# Mutating an antibody Fv against a Rieske domain-containing protein

The target was a Rieske domain-containing protein from Cohnella.

Target sequence: MSEQWNRHEVCAEGELLPGMRKVITIRKQEVVVLNVDGQLYAIQNRCPHMGVPLEYGAVCGTMVPSEPGSHVYGCHNMIIKCPLHGWEYSLESGQNIFALEKVKIRTYKVNVDDNTVYVLTPIR

Starting heavy and light chains, each numbered sequentially: VH: EVQLVESGAEVKKPGSSVKVSCMASGGSSDVPRFSWVRQAPGQGLEWMGGIIMVLDPTNYAQKFQGRVTITADASTSTVYMELSSLRSEDTAVYYCARDGLIIDDDTDVRYMAVWGQGTTVTVSS VL: QSALTQPASLSGSPGQSITISCSGSSSFIISNPAVSWYQQHPGKAPKLIIYDDDKRPSGVSDRLSGSKSGTTASLTISGLQAEDEADYYCSSYYSSLNAVFGGGTKLTVL

The two are predicted to dock like this:
Amino acid sequence: MSEQWNRHEVCAEGELLPGMRKVITIRKQEVVVLNVDGQLYAIQNRCPHMGVPLEYGAVCGTMVPSEPGSHVYGCHNMIIKCPLHGWEYSLESGQNIFALEKVKIRTYKVNVDDNTVYVLTPIR
Amino acid sequence: EVQLVESGAEVKKPGSSVKVSCMASGGSSDVPRFSWVRQAPGQGLEWMGGIIMVLDPTNYAQKFQGRVTITADASTSTVYMELSSLRSEDTAVYYCARDGLIIDDDTDVRYMAVWGQGTTVTVSS
Amino acid sequence: QSALTQPASLSGSPGQSITISCSGSSSFIISNPAVSWYQQHPGKAPKLIIYDDDKRPSGVSDRLSGSKSGTTASLTISGLQAEDEADYYCSSYYSSLNAVFGGGTKLTVL
């Protein structure tokens, strides 16, 4: 049915306050769950570049497309940066911001039910 | 292949600090991860904390939070563990380990592939 | 008290097979992480014998095998020999810098 999801418990809602992160393992895959200003995101914890953990990456904005010779900051708190070489990914889509390669990180749905945070994976 | 050599045995008084070193030689050019693990006499293995050498992020087991500091010097391939406010129950062998990693599309598997010989720290009054 | 539970001791006779179990508390086993096993002889550093549930590093005897079913990992040693007398630990990482060990199992070969 359309609601066939496996739920993976992360923590109690009060244990993941704004600015906090939690890492869990789902079938040998590390997933980092982030609370960014009250919004919950879940992404793979591995940067495709050299496999470094994204849990140590900064959450920030980035320079967005603008007129030539101009630099406009945008997407505040929607971007995570790889801690090693600064590659930037959308927290929402996992897409590499500059689309340099087919580089994308896996993202996951997050649900809060009965004061408990869950990461959802498709049943397959 | 990778070898880990730890600093020599230490005898310490309660309330002091100890700093154990672990020098790595050989191995690949990946981003090395290290763990510190201790073992009190007659007891099991106890993970203390870890570090990612080039990035220098650390994490410590809650039991040691506030007393342990793990640092690294990538230029000498050396990691350090410092334990402060020593007590008699901190008498133990302290091991460093270099983590192995399997990464592919579906897995992030880690394990302690290579171990140092251990450093005996004795805390006595 | 450890988040991974092993029997404290086991014994077996030469030539027998023995299995050491490793089961996690609900909080650790729910995620079903990969398990590694370490062998430690008296006075020696631990040595990796199994990683990723069932893989053996080069140089580890094929008498040692790992498996995992549900939330319990197992280390099986077939054809017990005197050199198998050691302490055995299971371990898992549940993040890039966060690991836990089982309490250890002392294996005696009688």
């Amino acid at each position: 049915m359309s609601e066939q999801w496996n739920r993976h418990e992360v923590c109690a809602e009060g244990e993941l306050l704004p600015g906090m992160r939690k890492v869990i393992t789902i079938r040998k895959q590390e997933v980092v769950v982030l609370n960014v200003d009250g919004q919950l995101y879940a992404i793979q914890n591995r940067c495709p570049h050299m496999g470094v953990p994204l849990e140590y990456g900064a959450v920030c904005g980035t320079m967005v497309p603008s007129e030539p010779g101009s630099h406009v900051y945008g997407c505040h708190n929607m971007i995570i940066k790889c801690p090693l070489h600064g590659w930037e990914y959308s927290l929402e889509s996992g897409q590499n911001i500059f689309a340099l390669e087919k580089v994308k990180i896996r993202t996951y749905k997050v649900n809060v039910d009965d004061n408990t945070v869950y990461v959802l994976t498709p049943i397959r | 292949e990778v070898q880990l050599v730890e600093s020599g045995a230490e005898v310490k008084k309660p309330g002091s600090s100890v700093k154990v070193s672990c020098m790595a030689s050989g191995g690949s050019s990946d981003v090395p991860r290290f763990s510190w693990v201790r073992q009190a006499p007659g007891q099991g293995l106890e993970w203390m904390g870890g570090i990612i050498m080039v990035l220098d992020p650390t994490n410590y087991a809650q039991k040691f939070q506030g007393r342990v500091t793990i640092t690294a010097d990538a230029s000498t391939s050396t990691v350090y563990m410092e334990l402060s406010s020593l007590r008699s129950e901190d008498t133990a062998v302290y091991y460093c380990a270099r983590d192995g990693l399997i990464i592919d599309d579906d897995t992030d598997v880690r394990y302690m592939a290579v171990w140092g010989q251990g450093t005996t720290v004795t805390v006595s009054s | 008290q450890s988040a991974l539970t092993q029997p404290a001791s086991l014994s077996g006779s030469p030539g027998q097979s023995i299995t050491i179990s490793c089961s996690g508390s609900s909080s650790f086993i729910i995620s079903n992480p990969a398990v590694s096993w370490y062998q430690q002889h008296p006075g020696k550093a631990p040595k990796l014998i199994i990683y990723d549930d069932d893989k053996r590093p080069s140089g580890v005897s094929d008498r040692l095998s790992g498996s995992k079913s549900g939330t319990t990992a197992s280390l099986t040693i077939s054809g017990l020999q005197a050199e198998d007398e050691a302490d055995y630990y299971c371990s898992s990482y549940y993040s890039s810098l966060n690991a836990v060990f089982g309490g250890g199992t002392k294996l005696t070969v009688l």

Every structure and binding effect described here was predicted by computation, and none was measured.

## Step 1: heavy Asp105Asn / light Ser95Ala

Heavy Asp105, in CDR-H3, only grazed target Gln29, Arg46 and Arg106, while light Ser95, in CDR-L3, packed against target Val23. These mutations left the predicted interaction about the same, and the starting design remained the parent sequence.

Asn105 still brushed Gln29 and Arg46, Ala95 lightly touched target residues 23 to 25, and light Tyr94 lost its backbone hydrogen bond to target Thr25. Neither the aspartate's charge nor the serine's hydroxyl seemed essential.

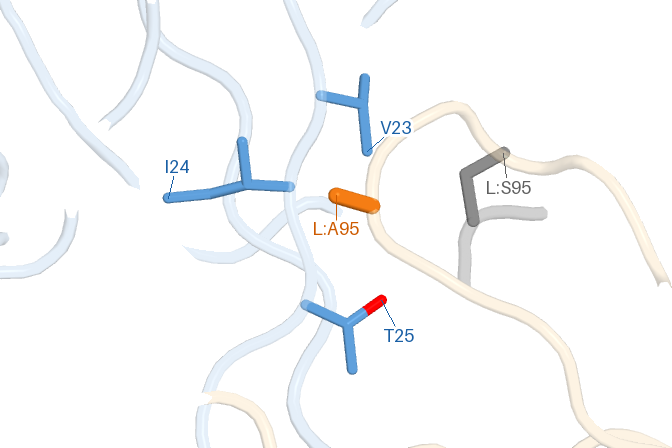
Light Ser95Ala near target Val23, Ile24 and Thr25, with the old side chain in gray (overlaid on the new pose), the new one in orange and the target in blue. Here and below, any dashes link polar atoms that lie close in one sampled model; a bond that most other predictions lack is treated as absent in the text.

## Step 2: heavy Arg110Thr / light Tyr94Thr

Heavy Arg110, in CDR-H3, formed a salt bridge with target Glu30, and light Tyr94 made its backbone hydrogen bond to target Thr25. Following these mutations, the binder was predicted to bind less tightly, and they were dropped.

No reliable complex emerged. Threonine is short and uncharged, so losing the salt bridge was a plausible cause, although removing the tyrosine ring may also have mattered.

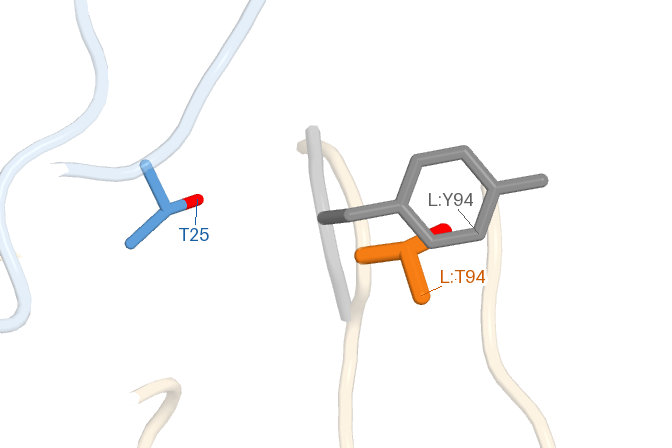
Light Tyr94Thr with target Thr25.

## Step 3: heavy Ile103Leu / light Asp53Ile

Heavy Ile103, in CDR-H3, rested against target Arg46, and light Asp53, in CDR-L2, formed a salt bridge with target Lys28. The pair yielded a binder expected to grip less firmly than the parent sequence, which stayed in place.

The binding pose was uncertain. Leucine resembles isoleucine, so the likelier problem was putting a hydrophobic side chain where an acid had balanced the lysine's charge.

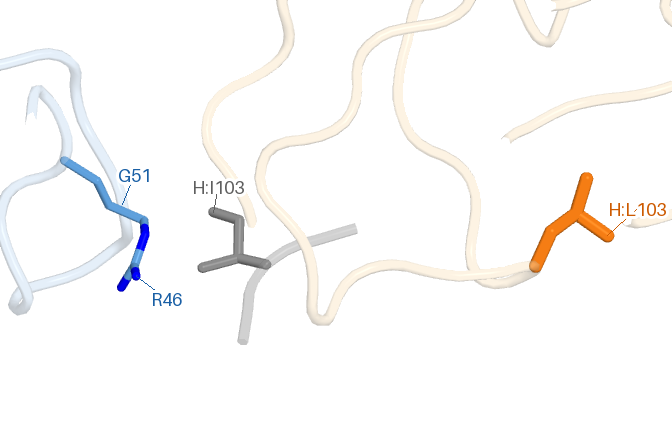
Heavy Ile103Leu, overlaid on the parent's pose, with target Arg46 and Gly51.

## Step 4: heavy Asp105Pro / light Asn32Gly

Heavy Asp105 had only glancing contacts, and light Asn32, in CDR-L1, just reached target Arg27 and Lys28. These mutations helped predicted binding greatly, and the variant became the parent sequence.

Gly32 made a backbone-to-backbone hydrogen bond with Lys28, while Pro105 merely brushed target Arg46. Heavy Arg110 gained packing against target Glu30, although heavy Asp108 now sat close to that like charge. Heavy Ile103 and Val109 lost their packing, and light Tyr94 its hydrogen bond.

Glycine may have let CDR-L1 bend toward the target backbone, and proline may have stiffened CDR-H3. Their contributions could not be separated.

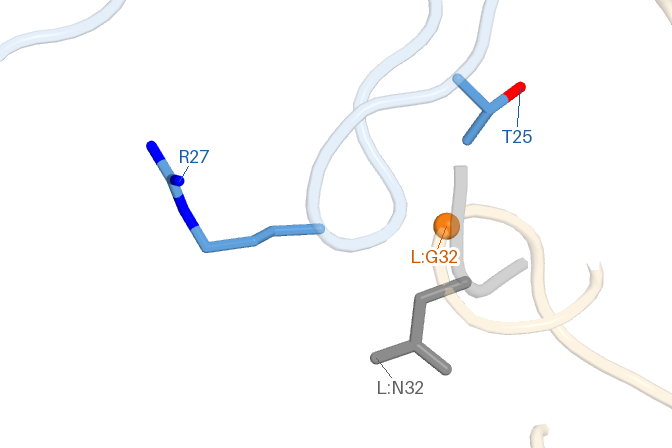
Light Asn32Gly with target Thr25 and Arg27.

## Step 5: heavy Pro57Ser / light Gly32Asp

Heavy Pro57, in CDR-H2, packed against Tyr56 on a target helix, and light Gly32 held the backbone of target Lys28. The mutations greatly weakened the modelled interaction and were discarded.

Ser57 still met Tyr56, but Asp32 made no lasting contact. Packing was also lost between light Pro33 and target Thr25, heavy Leu55 and target Val52, and heavy Arg110 and target Glu30. A side chain at light 32 probably disturbed the loop's fit, even one with a charge suited to this basic patch.

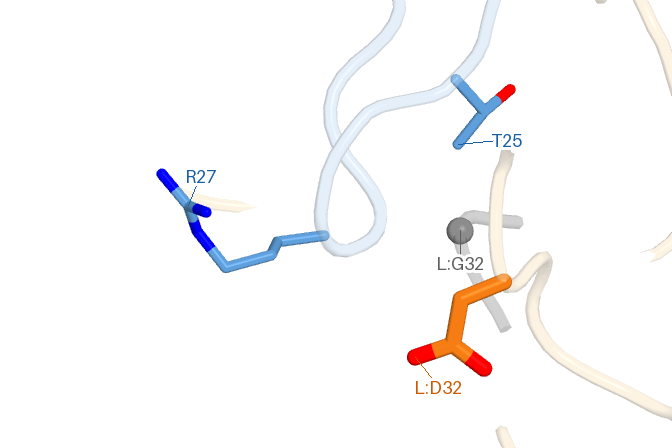
Light Gly32Asp with target Thr25 and Arg27.

## Step 6: heavy Arg33Thr / heavy Arg110Tyr

Heavy Arg33, in CDR-H1, skimmed target Gly51 and Pro53, while heavy Arg110 both packed and paired its charge with target Glu30. With both replaced, the binder was predicted to bind far less tightly, so the parent sequence was kept.

The variant could not be placed with confidence. Tyrosine offers bulk but no positive charge, which again suggested that Glu30 needed a basic partner, though Arg33 may have had a supporting role.

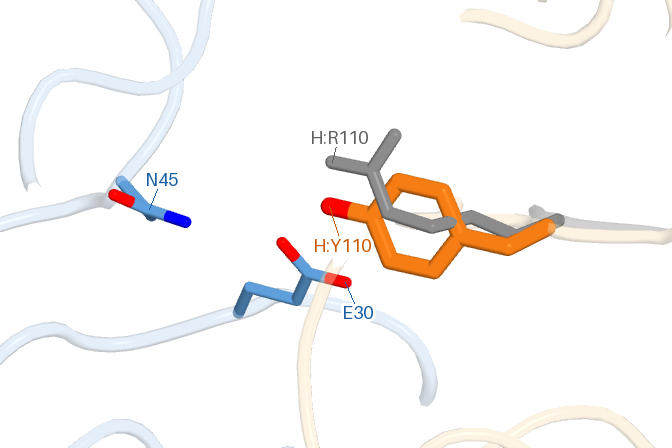
Heavy Arg110Tyr, overlaid on the parent's pose, with target Glu30 and Asn45.

## Step 7: heavy Asp104Thr / heavy Asp108Thr

In CDR-H3, Asp104 lightly touched target Arg46. Asp108 hydrogen-bonded to the backbones of target Lys28 and Glu30 and packed against Glu30 despite their shared charge. The mutations yielded a weaker predicted grip and were not retained.

Thr104 still grazed Arg46. Thr108 kept the Lys28 bond and the packing and removed the like-charge pairing, but lost the bond to Glu30's backbone. Heavy Ile103 gained packing on target Arg46 and Gly51, whereas heavy Asp106 lost its bond to target Gln29 and heavy Arg110 its packing on Glu30. The hydrogen bonds were apparently worth more than relief from repulsion.

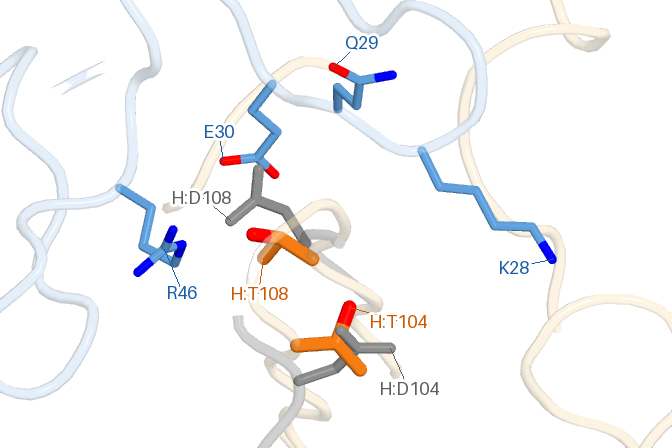
Heavy Asp104Thr/Asp108Thr with target Lys28, Gln29, Glu30 and Arg46.

## Step 8: heavy Ile52Ser / heavy Arg110Leu

Heavy Ile52, in CDR-H2, lay against target Pro53 and Tyr56, and heavy Arg110 was paired with target Glu30. This combination hurt predicted binding badly and was set aside.

No dependable pose was found. Serine is small and polar, a poor cover for two rings, and leucine cannot form a salt bridge. Either change could have been responsible.

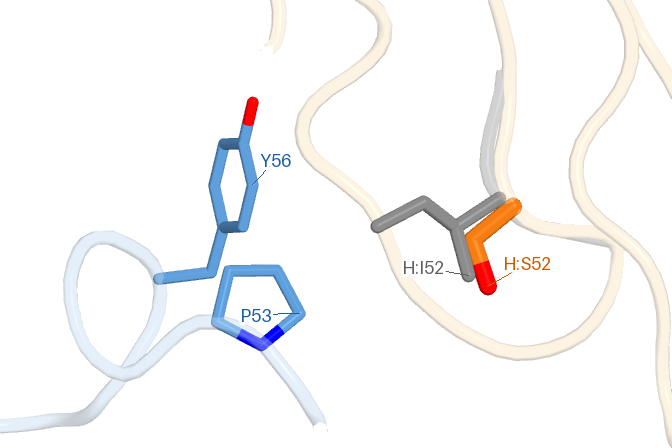
Heavy Ile52Ser, overlaid on the parent's pose, with target Pro53 and Tyr56.

## Step 9: heavy Val54Met / light Gly32Val

Heavy Val54, in CDR-H2, made slight contact with target Leu84, and light Gly32 bonded to target Lys28. These mutations sharply weakened the computed interaction, leaving the parent sequence unchanged.

The arrangement of the complex was unclear. Branched valine restricts the backbone far more than glycine and may have prevented the loop's close approach. The longer methionine might also have crowded Leu84.

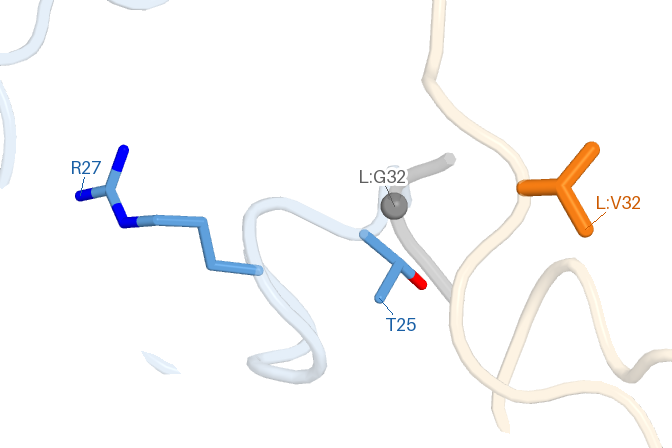
Light Gly32Val, overlaid on the parent's pose, with target Thr25 and Arg27.

## Step 10: heavy Leu55Thr / light Ser96Asn

Heavy Leu55, in CDR-H2, nestled against target Val52, Pro83 and Leu84. Light Ser96, in CDR-L3, packed on target Pro53 and hydrogen-bonded to target Glu55. After these mutations, the binder was expected to bind much less tightly, and neither was kept.

There was no trustworthy pose to inspect. Threonine would probably cover the hydrophobic loop residues poorly, and asparagine may have been too large for the serine's place.

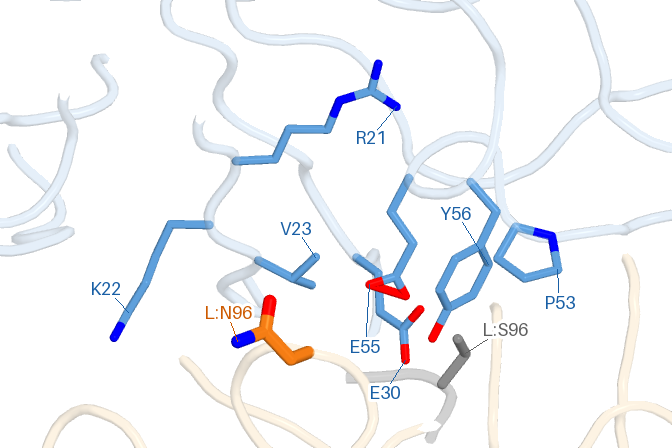
Light Ser96Asn, overlaid on the parent's pose, with nearby target residues including Glu30, Pro53, Glu55 and Tyr56.

## Step 11: light Ser95Thr / light Ser96Ala

Light Ser95 touched Val23 on a target strand, and light Ser96 met target Pro53 and Glu55. The resulting binder had a far weaker predicted grip than the parent sequence and was dropped.

Its position on the target was unresolved. Alanine lacks the hydroxyl that could bond to Glu55, so this and step 10 suggested that light 96 needed to be both small and polar. Crowding by Thr95 remained possible too.

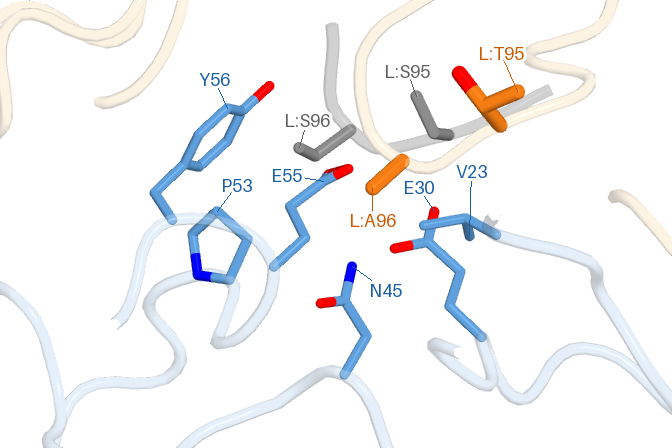
Light Ser95Thr/Ser96Ala, overlaid on the parent's pose, with nearby target residues including Val23, Pro53 and Glu55.

## Step 12: heavy Arg110Tyr / light Gly32Asp

Heavy Arg110 supplied the salt bridge to target Glu30, and light Gly32 the backbone bond to target Lys28. Together, the mutations hurt predicted binding severely, and the parent sequence stood.

No convincing complex was obtained. Gly32Asp had still allowed a pose in step 5, whereas every variant lacking Arg110 had lost it. That pointed to the arginine as an anchor, although it was never mutated alone.

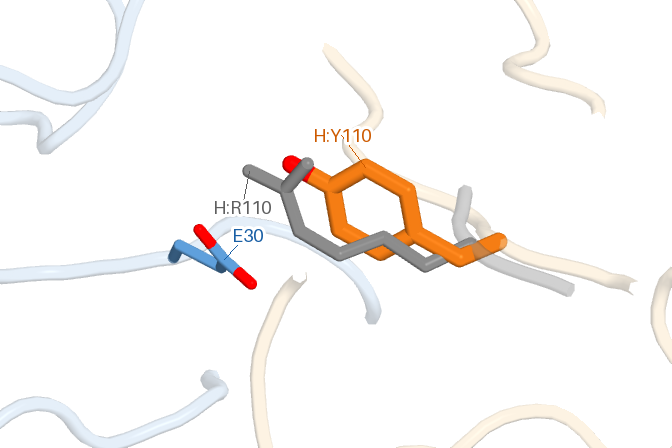
Heavy Arg110Tyr with target Glu30.

## Step 13: heavy Pro57Ala / heavy Ile103Tyr

Heavy Pro57 packed against target Tyr56, while heavy Ile103 had no stable target contact in this parent sequence. The mutations strengthened the predicted interaction, and both were carried forward.

Ala57 kept the Tyr56 contact, and Tyr103 found no steady partner. Heavy Val54 now packed on target Leu84, while heavy Arg110 lost its packing on target Glu30. Removing proline may have let CDR-H2 settle against the hydrophobic patch, but the contacts did not establish which mutation helped.

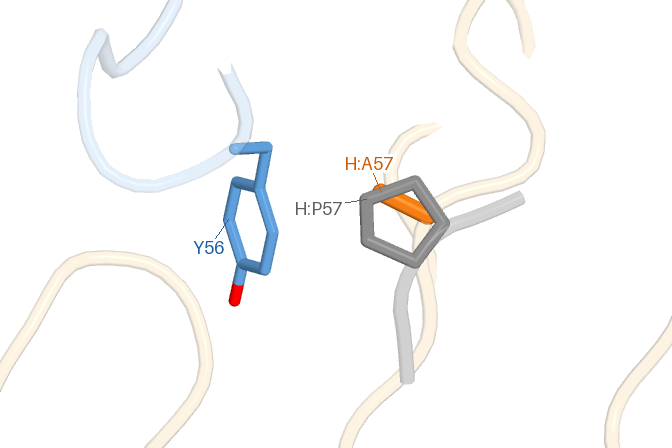
Heavy Pro57Ala with target Tyr56.

## Step 14: heavy Arg33Lys / light Pro33Ile

Heavy Arg33 grazed target Gly51 and Pro53, and light Pro33, in CDR-L1, packed against target Thr25. Following these mutations, the binder was predicted to bind less tightly, so they were not adopted.

Lys33 made no consistent contact, Ile33 still packed on Thr25, and heavy Thr107 gained a backbone hydrogen bond to target Arg46. These contacts did not readily explain the decline. Proline may have helped shape the loop beside light Gly32.

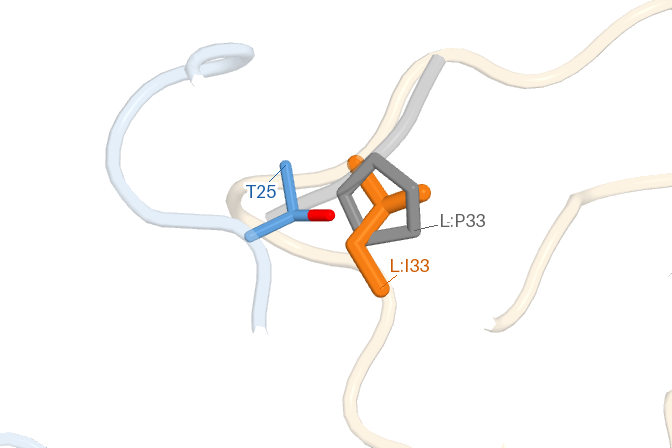
Light Pro33Ile with target Thr25.

## The best design and what the target wants

The best design came from step 13 and carried heavy Pro57Ala/Ile103Tyr/Asp105Pro and light Asn32Gly. It was predicted to bind far better than the start, with moderate confidence in the modelled interface.

Final sequence: VH: EVQLVESGAEVKKPGSSVKVSCMASGGSSDVPRFSWVRQAPGQGLEWMGGIIMVLDATNYAQKFQGRVTITADASTSTVYMELSSLRSEDTAVYYCARDGLIYDPDTDVRYMAVWGQGTTVTVSS VL: QSALTQPASLSGSPGQSITISCSGSSSFIISGPAVSWYQQHPGKAPKLIIYDDDKRPSGVSDRLSGSKSGTTASLTISGLQAEDEADYYCSSYYSSLNAVFGGGTKLTVL

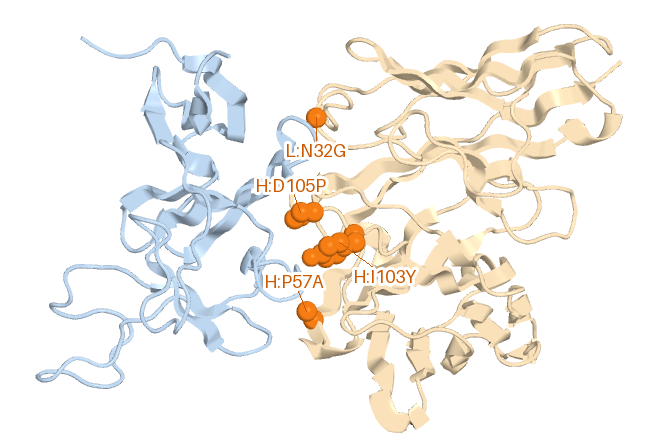
The whole final complex, with the target in pale blue, the binder in pale orange and side chains that differ from the start as orange spheres.

Because mutations came in pairs, preferences at single positions remained inferences. Around target Lys28 and Glu30, the predictions favored complementary charges and close backbone contact. Light Asp52 and Asp53 paired with Lys28, and heavy Arg110 with Glu30. Heavy Asp108 bonded to the backbone of both target residues and, in the final design, formed a salt bridge with target Arg46. The best designs had glycine at light 32 and proline at light 33 and heavy 105.

On target Val52, Pro53, Tyr56, Pro83 and Leu84, the predictions favored nonpolar side chains: heavy Ile52, Val54, Leu55 and a small Ala57. Beside target Glu55, they favored the small hydroxyl side chain of light Ser96.

They argued against neutralizing heavy Arg110, heavy Asp108 or light Asp53, adding a side chain at light 32, replacing light Ser96, or putting small polar residues on the hydrophobic patch.